# Mutating a nanobody against the U2 B'' RRM domain

Target, the RRM domain of the probable U2 small nuclear ribonucleoprotein B'' from Schizosaccharomyces pombe: NTLYVNNLNDKINKNDLRTALYMLFSTYGTVVDIVALKTPKMRGQAHVVFFDPSAAAIAMKALKNFIFFGKEMKIQYAHS

Starting nanobody: EVQLVESGGGLVQAGGSLRLSCVASGITVEDSFLAWYRQPPGNERDWVATIFGGLTVYADSVKGRFTVSRDNAKNTLYLQMNSLEPEDTATYYCWDDFNRIWGQGTLVTVSS

Predicted structure:
Amino acid sequence: NTLYVNNLNDKINKNDLRTALYMLFSTYGTVVDIVALKTPKMRGQAHVVFFDPSAAAIAMKALKNFIFFGKEMKIQYAHS
Amino acid sequence: EVQLVESGGGLVQAGGSLRLSCVASGITVEDSFLAWYRQPPGNERDWVATIFGGLTVYADSVKGRFTVSRDNAKNTLYLQMNSLEPEDTATYYCWDDFNRIWGQGTLVTVSS
Repeated sequence: NTLYVNNLNDKINKNDLRTALYMLFSTYGTVVDIVALKTPKMRGQAHVVFFDPSAAAIAMKALKNFIFFGKEMKIQYAHS
Repeated sequence: EVQLVESGGGLVQAGGSLRLSCVASGITVEDSFLAWYRQPPGNERDWVATIFGGLTVYADSVKGRFTVSRDNAKNTLYLQMNSLEPEDTATYYCWDDFNRIWGQGTLVTVSS
């Protein structure tokens, strides 16, 4: 039920990025949490946690190749 | 059917201002994930700004000079461009992130 998202625009304010990701992914289901860190190893990356695993699957399919703030967002299932 | 039509481009001197319009049909600009991009001559399309709900985000190169707004009654997205520089010369496009639809573009030329 958790998606790993990378290749995000890392020049975007952390709070704006979290807000935008929340608004976007909520289209597909209830979002429980979004974790986005701007450390050197974690910048441009986020985890999106859905309440329901089926919402995560729908989001991954719908947002394939989605351009987000000028960069193609890459999505995969997170390792638990 | 979703359509986006840009207008307002033209020739302007450096330091000047211009406002672009993007008239939408088939979507409601208030509820949409919309962006402005630009393509300088001979170059790839660059992201300029995005508006989604109450959130507006700008590329560093235009921050403080460009402002995105919308008029929900006219279903229109605007890009106010101030303090224009020759480097701002480009064809400007409106983009609908959800439907993945581009407008036809409007050319802005900034002379020195």

The site combines a helical face of the target, including A20, M23 and L24, with a hydrophobic loop running through F66, I67, F68 and F69. The nanobody initially meets the helix mainly with CDR2, and the loop with all three CDRs and its framework. Numbering is sequential along each chain and follows no antibody scheme.

All structures and binding outcomes here come from a predictive model, and none is measured. Each mutant is compared with the parent sequence, the best design up to that point.

## L55→I

What happens when this CDR2 leucine becomes its isomer?

Prediction: L55→I is predicted to boost binding. Leucine touches target D16 and A20, while isoleucine also reaches T19 and F69. Branching nearer the backbone may fit better between the target's helix and loop. Binder D60 also gains a salt bridge to target K11. I55 enters the parent sequence.

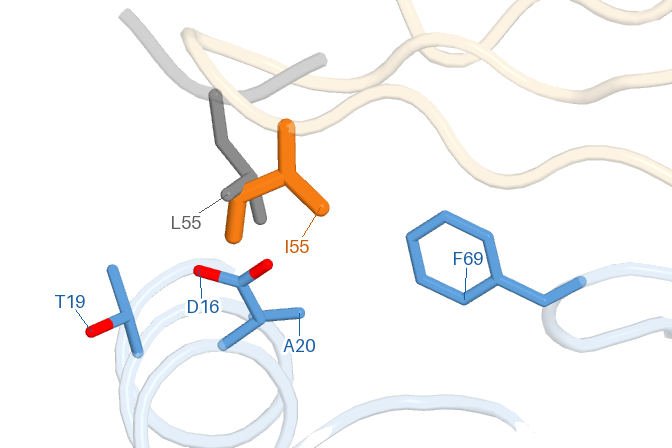
L55→I beside target D16, T19, A20 and F69, with the old side chain gray, the new one orange and target residues blue. Only one of the repeated predictions is pictured each time, with dashes for its possible hydrogen bonds; the text follows the consensus of the predictions, so the two can differ.

## F33→G/G53→I

What if CDR1 loses a ring while CDR2 gains a side chain?

Prediction: The pair is predicted to be tolerated, without gain. G33 gives up the ring's contacts with target F66, F68 and F69, while I53 settles against M23, which glycine only grazes. Binder F52 shifts from M23 toward F68 and F69, perhaps compensating. The parent sequence stands.

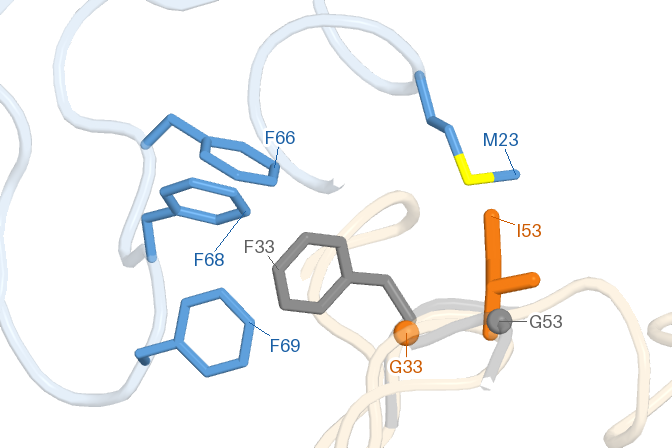
F33→G/G53→I with target M23, F66, F68 and F69.

## D97→L

Does leucine suit the CDR3 position beside target F66?

Prediction: D97→L is predicted to be severely damaging. Aspartate rests against F66, but the mutant has no reliable placement on the target, so contacts cannot explain the loss. D97 stays.

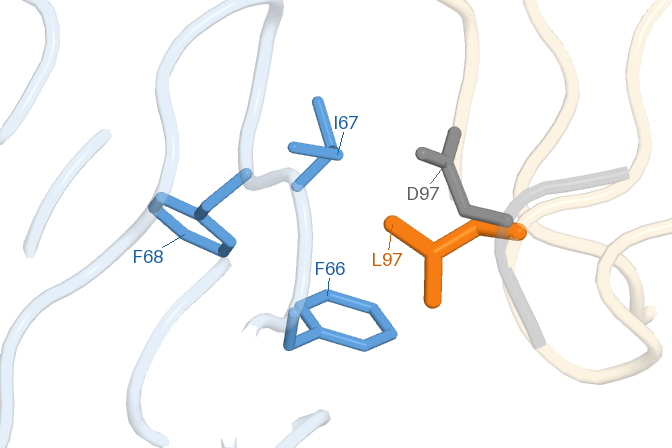
D97→L, overlaid on the parent's pose, with target F66, I67 and F68.

## F33→L/F52→L

Can leucines replace a phenylalanine in both CDR1 and CDR2?

Prediction: Together they are predicted to diminish binding sharply. L33 keeps target F66 and F68 but loses F69, and L52 keeps A20 and M23 but loses L24. The smaller side chains may leave the hydrophobic surface underfilled, though this mutant cannot apportion blame. Neither is kept.

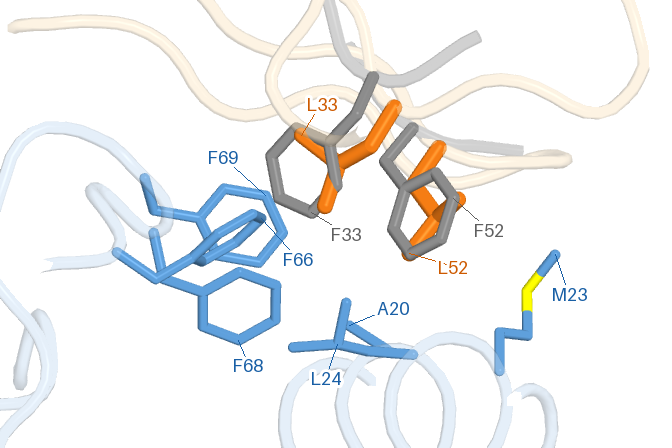
F33→L/F52→L with target A20, M23, L24, F66, F68 and F69.

## I55→Y/D97→W

How do larger aromatics fare in CDR2 and CDR3?

Prediction: This mutant is predicted to diminish binding. Of isoleucine's partners, Y55 retains only target T19. W97 spreads from F66 onto L24 and F68, but binder F33 leaves the target loop for M23. The added bulk seems to displace existing packing, and both mutations are dropped.

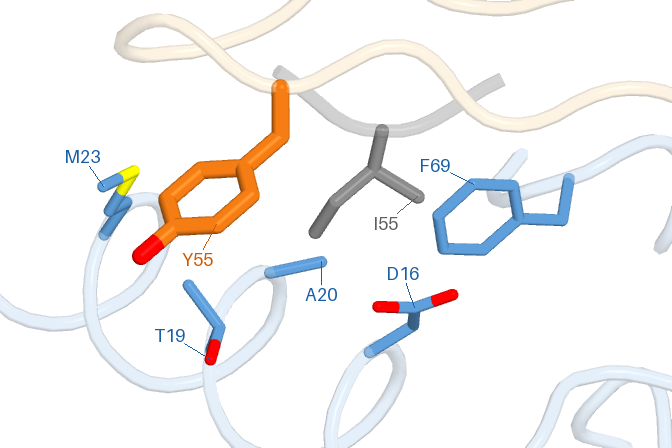
I55→Y near target D16, T19, A20, M23 and F69.

## F52→Y/V57→L

What do an added hydroxyl and a longer side chain do in CDR2?

Prediction: The combination is predicted to be advantageous. Y52 preserves the ring's contacts with target A20, M23 and L24 and adds a hydrogen bond to the L24 backbone. L57 extends beyond target I12 and F69 to N9 and K11. Either could contribute, and both join the parent sequence.

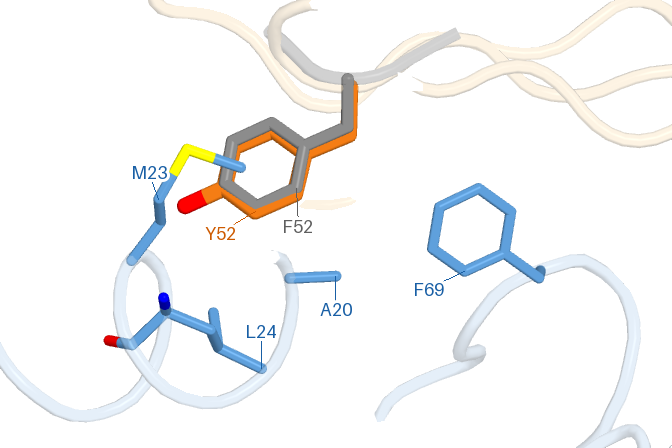
F52→Y with target A20, M23, L24 and F69.

## L57→V/D97→S

What if valine returns at 57 and serine takes position 97?

Prediction: These mutations are predicted to boost binding. V57 gives up target N9 and K11, keeping I12 and F69. S97 still touches F66 and adds a hydrogen bond to the I67 backbone, while binder W95 gains contact with I67. A small, neutral polar group plausibly suits this loop, although serine's effect is not isolated. Both are carried forward.

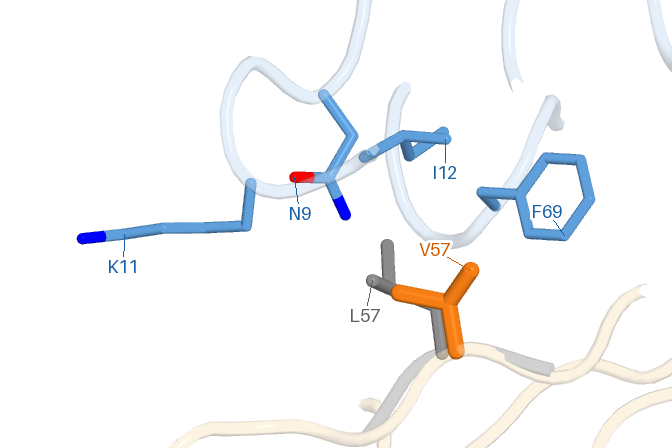
L57→V with target N9, K11, I12 and F69.

## Y52→I

Can a branched aliphatic residue stand in for the CDR2 tyrosine?

Prediction: Y52→I is predicted to be highly damaging. Isoleucine touches only target M23, losing A20, L24 and the backbone hydrogen bond. The salt bridge from binder D60 to target K11 also disappears. Hydrophobicity alone seems insufficient, and Y52 stays.

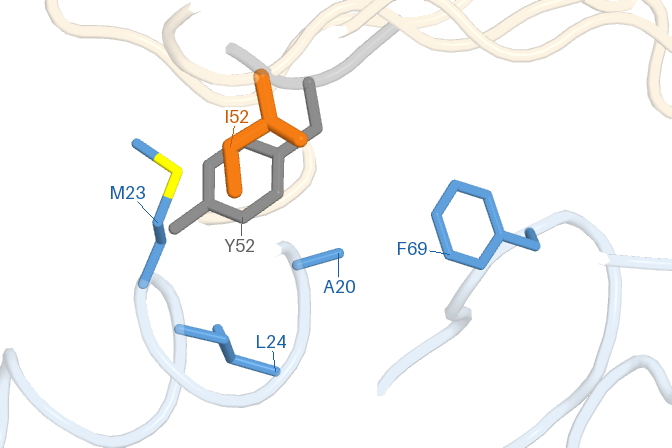
Y52→I with target A20, M23, L24 and F69.

## Y52→S

Is a hydroxyl without the ring enough?

Prediction: Y52→S is predicted to diminish binding greatly, and the model finds no dependable pose. Serine is presumably too short to cover the target helix or reach the L24 backbone as tyrosine does. The parent sequence is unchanged.

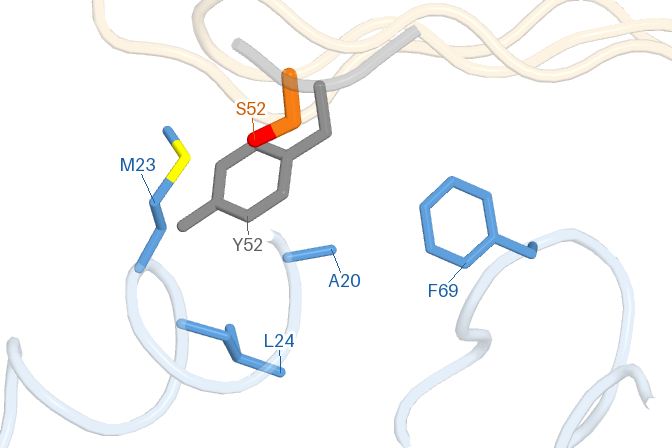
Y52→S with target A20, M23, L24 and F69.

## W95→I

How does a smaller hydrophobe fare at the base of CDR3?

Prediction: The mutation is predicted to be very damaging. Tryptophan lies against target I67, whereas isoleucine makes no lasting target contact. Binder S97 also loses its hydrogen bond to I67, suggesting that the indole helps position CDR3. W95 is retained.

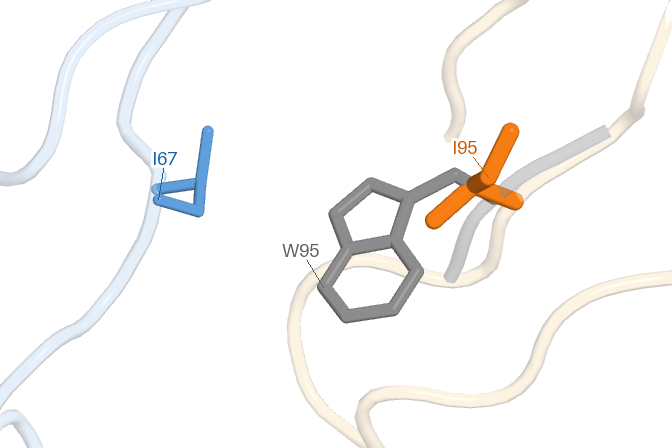
W95→I with target I67.

## F33→Y

What does adding a hydroxyl to the CDR1 ring do?

Prediction: F33→Y is predicted to diminish binding drastically. Phenylalanine sits against target F66, F68 and F69, but the tyrosine mutant cannot be placed with confidence. The longer side chain may not fit, though no contacts confirm this. It is discarded.

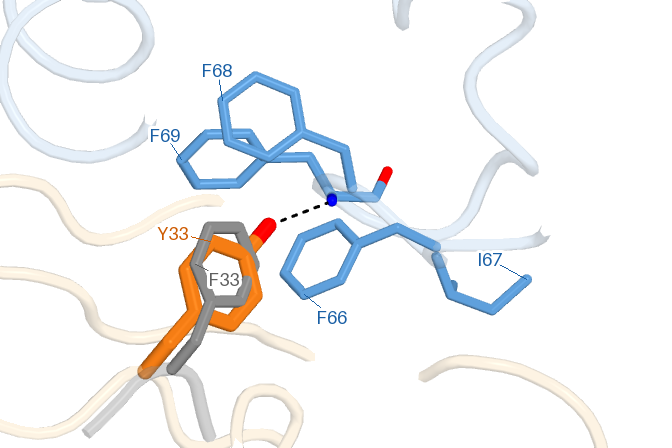
F33→Y with target F66, I67, F68 and F69.

## Y52→W

Can tryptophan do the job of the CDR2 tyrosine?

Prediction: Y52→W is predicted to be strongly damaging. The indole still covers target A20, M23 and L24, but the hydrogen bond to L24 is gone, as is that from binder S97 to target I67. Ring shape and hydroxyl placement probably matter beyond coverage. Y52 remains.

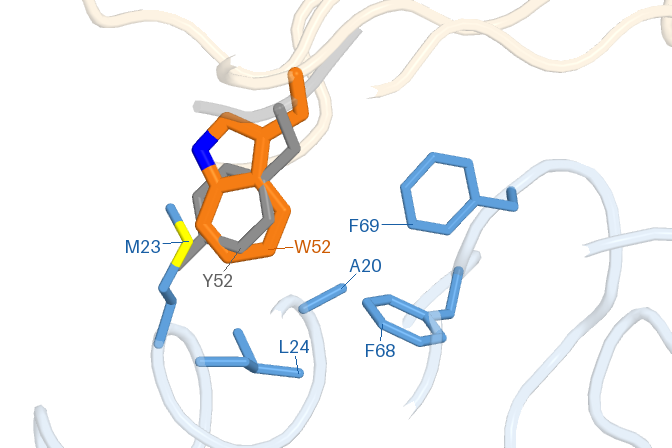
Y52→W with target A20, M23, L24, F68 and F69.

## F33→L

What does leucine at 33 do as a single mutation?

Prediction: It is predicted to be tolerated, with no net change. L33 keeps target F66 and F68 and loses F69, while binder Y52 picks up F68 and F69. Binder W95 and S97 lose their hold on target I67, possibly cancelling any benefit. The parent sequence keeps F33.

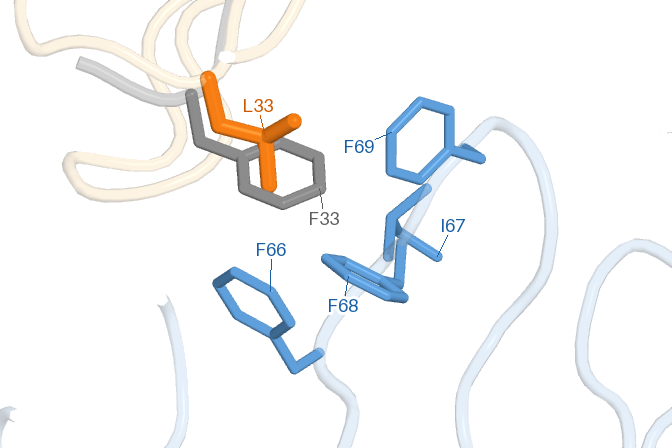
F33→L with target F66, I67, F68 and F69.

## F33→E/R100→W

What follows from an acid in CDR1 and an indole in CDR3?

Prediction: The pair is predicted to leave binding about the same. E33 loses target F66, touches F68 and hydrogen bonds to the F69 backbone. W100 trades arginine's backbone hydrogen bonds with target A62 and K64 for contact with I67. Binder Y52 again reaches F68 and F69. Gains and losses may balance, and neither mutation is adopted.

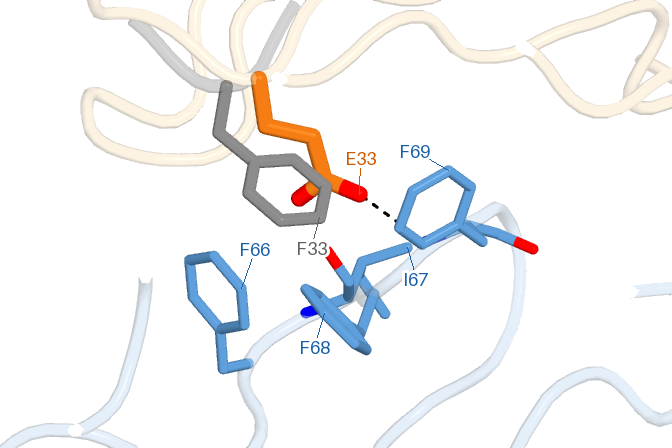
F33→E with target F66, I67, F68 and F69.

## F33→V

How does valine compare with phenylalanine in CDR1?

Prediction: F33→V is predicted to boost binding. Valine keeps target F66 and F68 but releases F69. Binder Y52 spreads onto F68 and F69 and adds a hydrogen bond to the target M23 backbone. Like leucine, valine appears to make room for Y52, but it preserves CDR3's contacts with target I67. V33 enters the parent sequence.

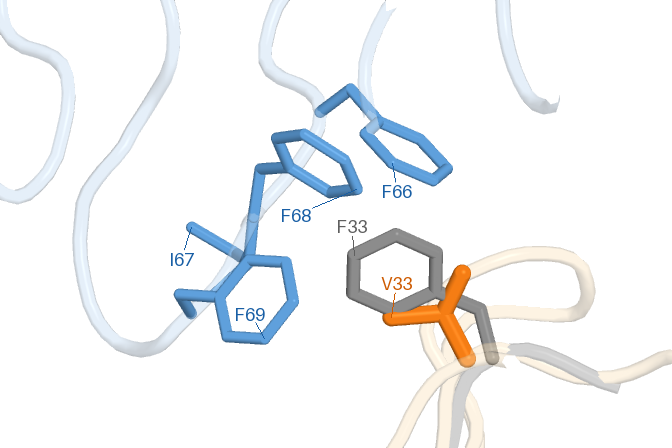
F33→V with target F66, I67, F68 and F69.

## W95→I alongside V33

Does isoleucine at 95 behave differently with V33 present?

Prediction: It is predicted to diminish binding again, though less steeply. I95 loses tryptophan's contact with target I67, binder S97 loses its hydrogen bond there, and binder Y52 slips off target F69. This again suggests that W95 supports the wider interface, and it stays.

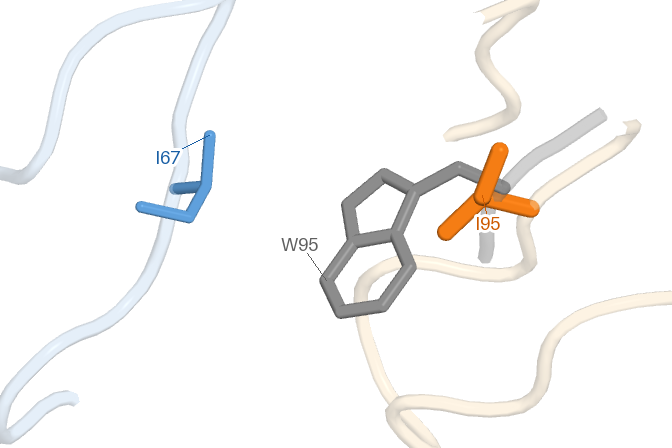
W95→I with target I67.

## V33→Y/S97→Y

What happens with tyrosines at both positions facing target F66?

Prediction: The double mutant is predicted to be severely damaging and yields no trustworthy pose. Replacing the compact V33 and S97 may crowd the target loop. Y33 already fares poorly alone, so the effect of Y97 is unclear. Neither is kept.

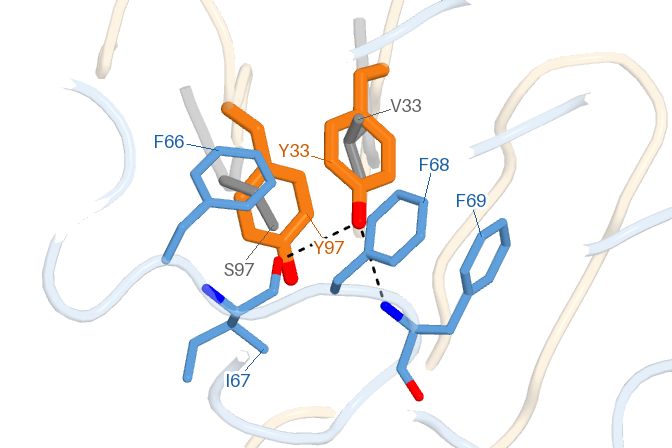
V33→Y/S97→Y with target F66, I67, F68 and F69.

## Y52→F/S97→N

What if 52 loses its hydroxyl while 97 becomes an amide?

Prediction: This pair is predicted to diminish binding sharply. F52 keeps most of tyrosine's packing but loses target F69 and the hydrogen bonds to M23 and L24. N97 preserves serine's contacts, although binder W95 leaves target I67. The missing hydroxyl is a plausible cause, but asparagine may contribute. The parent sequence stands.

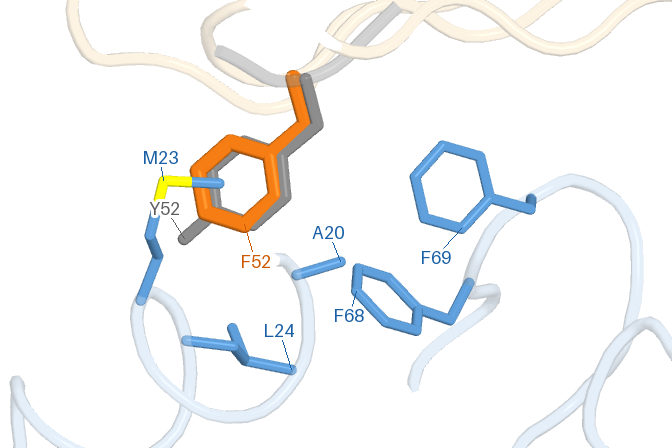
Y52→F with target A20, M23, L24, F68 and F69.

## Y52→K

Can lysine, a long hydrogen-bond donor, replace tyrosine?

Prediction: Y52→K is predicted to be highly damaging, with no well-defined complex. A flexible, charged side chain is probably a poor substitute for a ring among target M23, L24, F68 and F69. Y52 is retained.

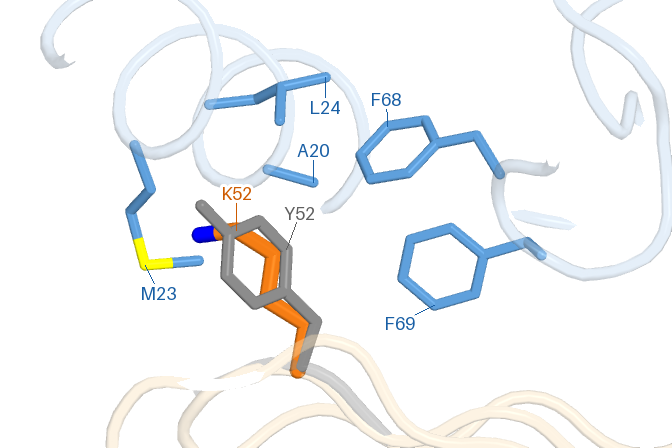
Y52→K, overlaid on the parent's pose, with target A20, M23, L24, F68 and F69.

## The resulting design

The best design carries F33→V/F52→Y/L55→I/D97→S. It is predicted to bind far better than the starting nanobody, with a confidently modelled interface.

Final sequence: EVQLVESGGGLVQAGGSLRLSCVASGITVEDSVLAWYRQPPGNERDWVATIYGGITVYADSVKGRFTVSRDNAKNTLYLQMNSLEPEDTATYYCWDSFNRIWGQGTLVTVSS

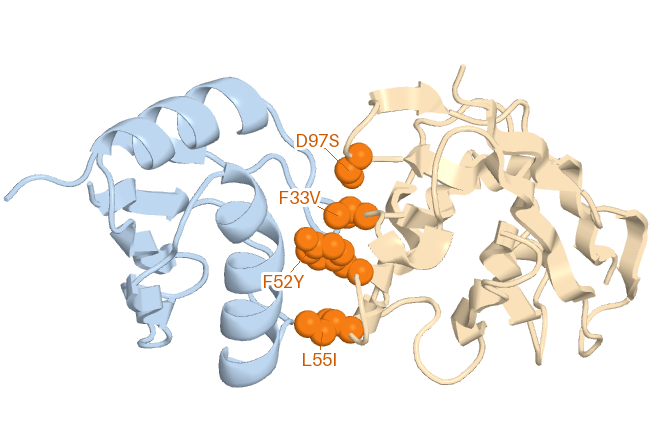
The final complex, with the target pale blue, the binder pale orange and side chains that differ from the start as orange spheres.

## What does this target want from a binder?

The predictions favor close hydrophobic packing anchored by hydrogen bonds to the target's backbone. Binder position 52 wants tyrosine, whose ring bridges helix and loop while the residue bonds to target M23 and L24. Compact valine at 33 leaves it room, and isoleucine at 55 covers target D16, T19, A20 and F69.

In CDR3, the predictions favor tryptophan at 95 against target I67 and small, polar serine at 97 bonding to that residue's backbone. Binder W47, T50, V57 and F98 complete the packing, and D60 pairs with target K11.

They argue against replacing Y52, shrinking W95, or placing tyrosine at 33 or leucine at 97. Aromatics at 55 and 97 also look unpromising, though these appear only in double mutants.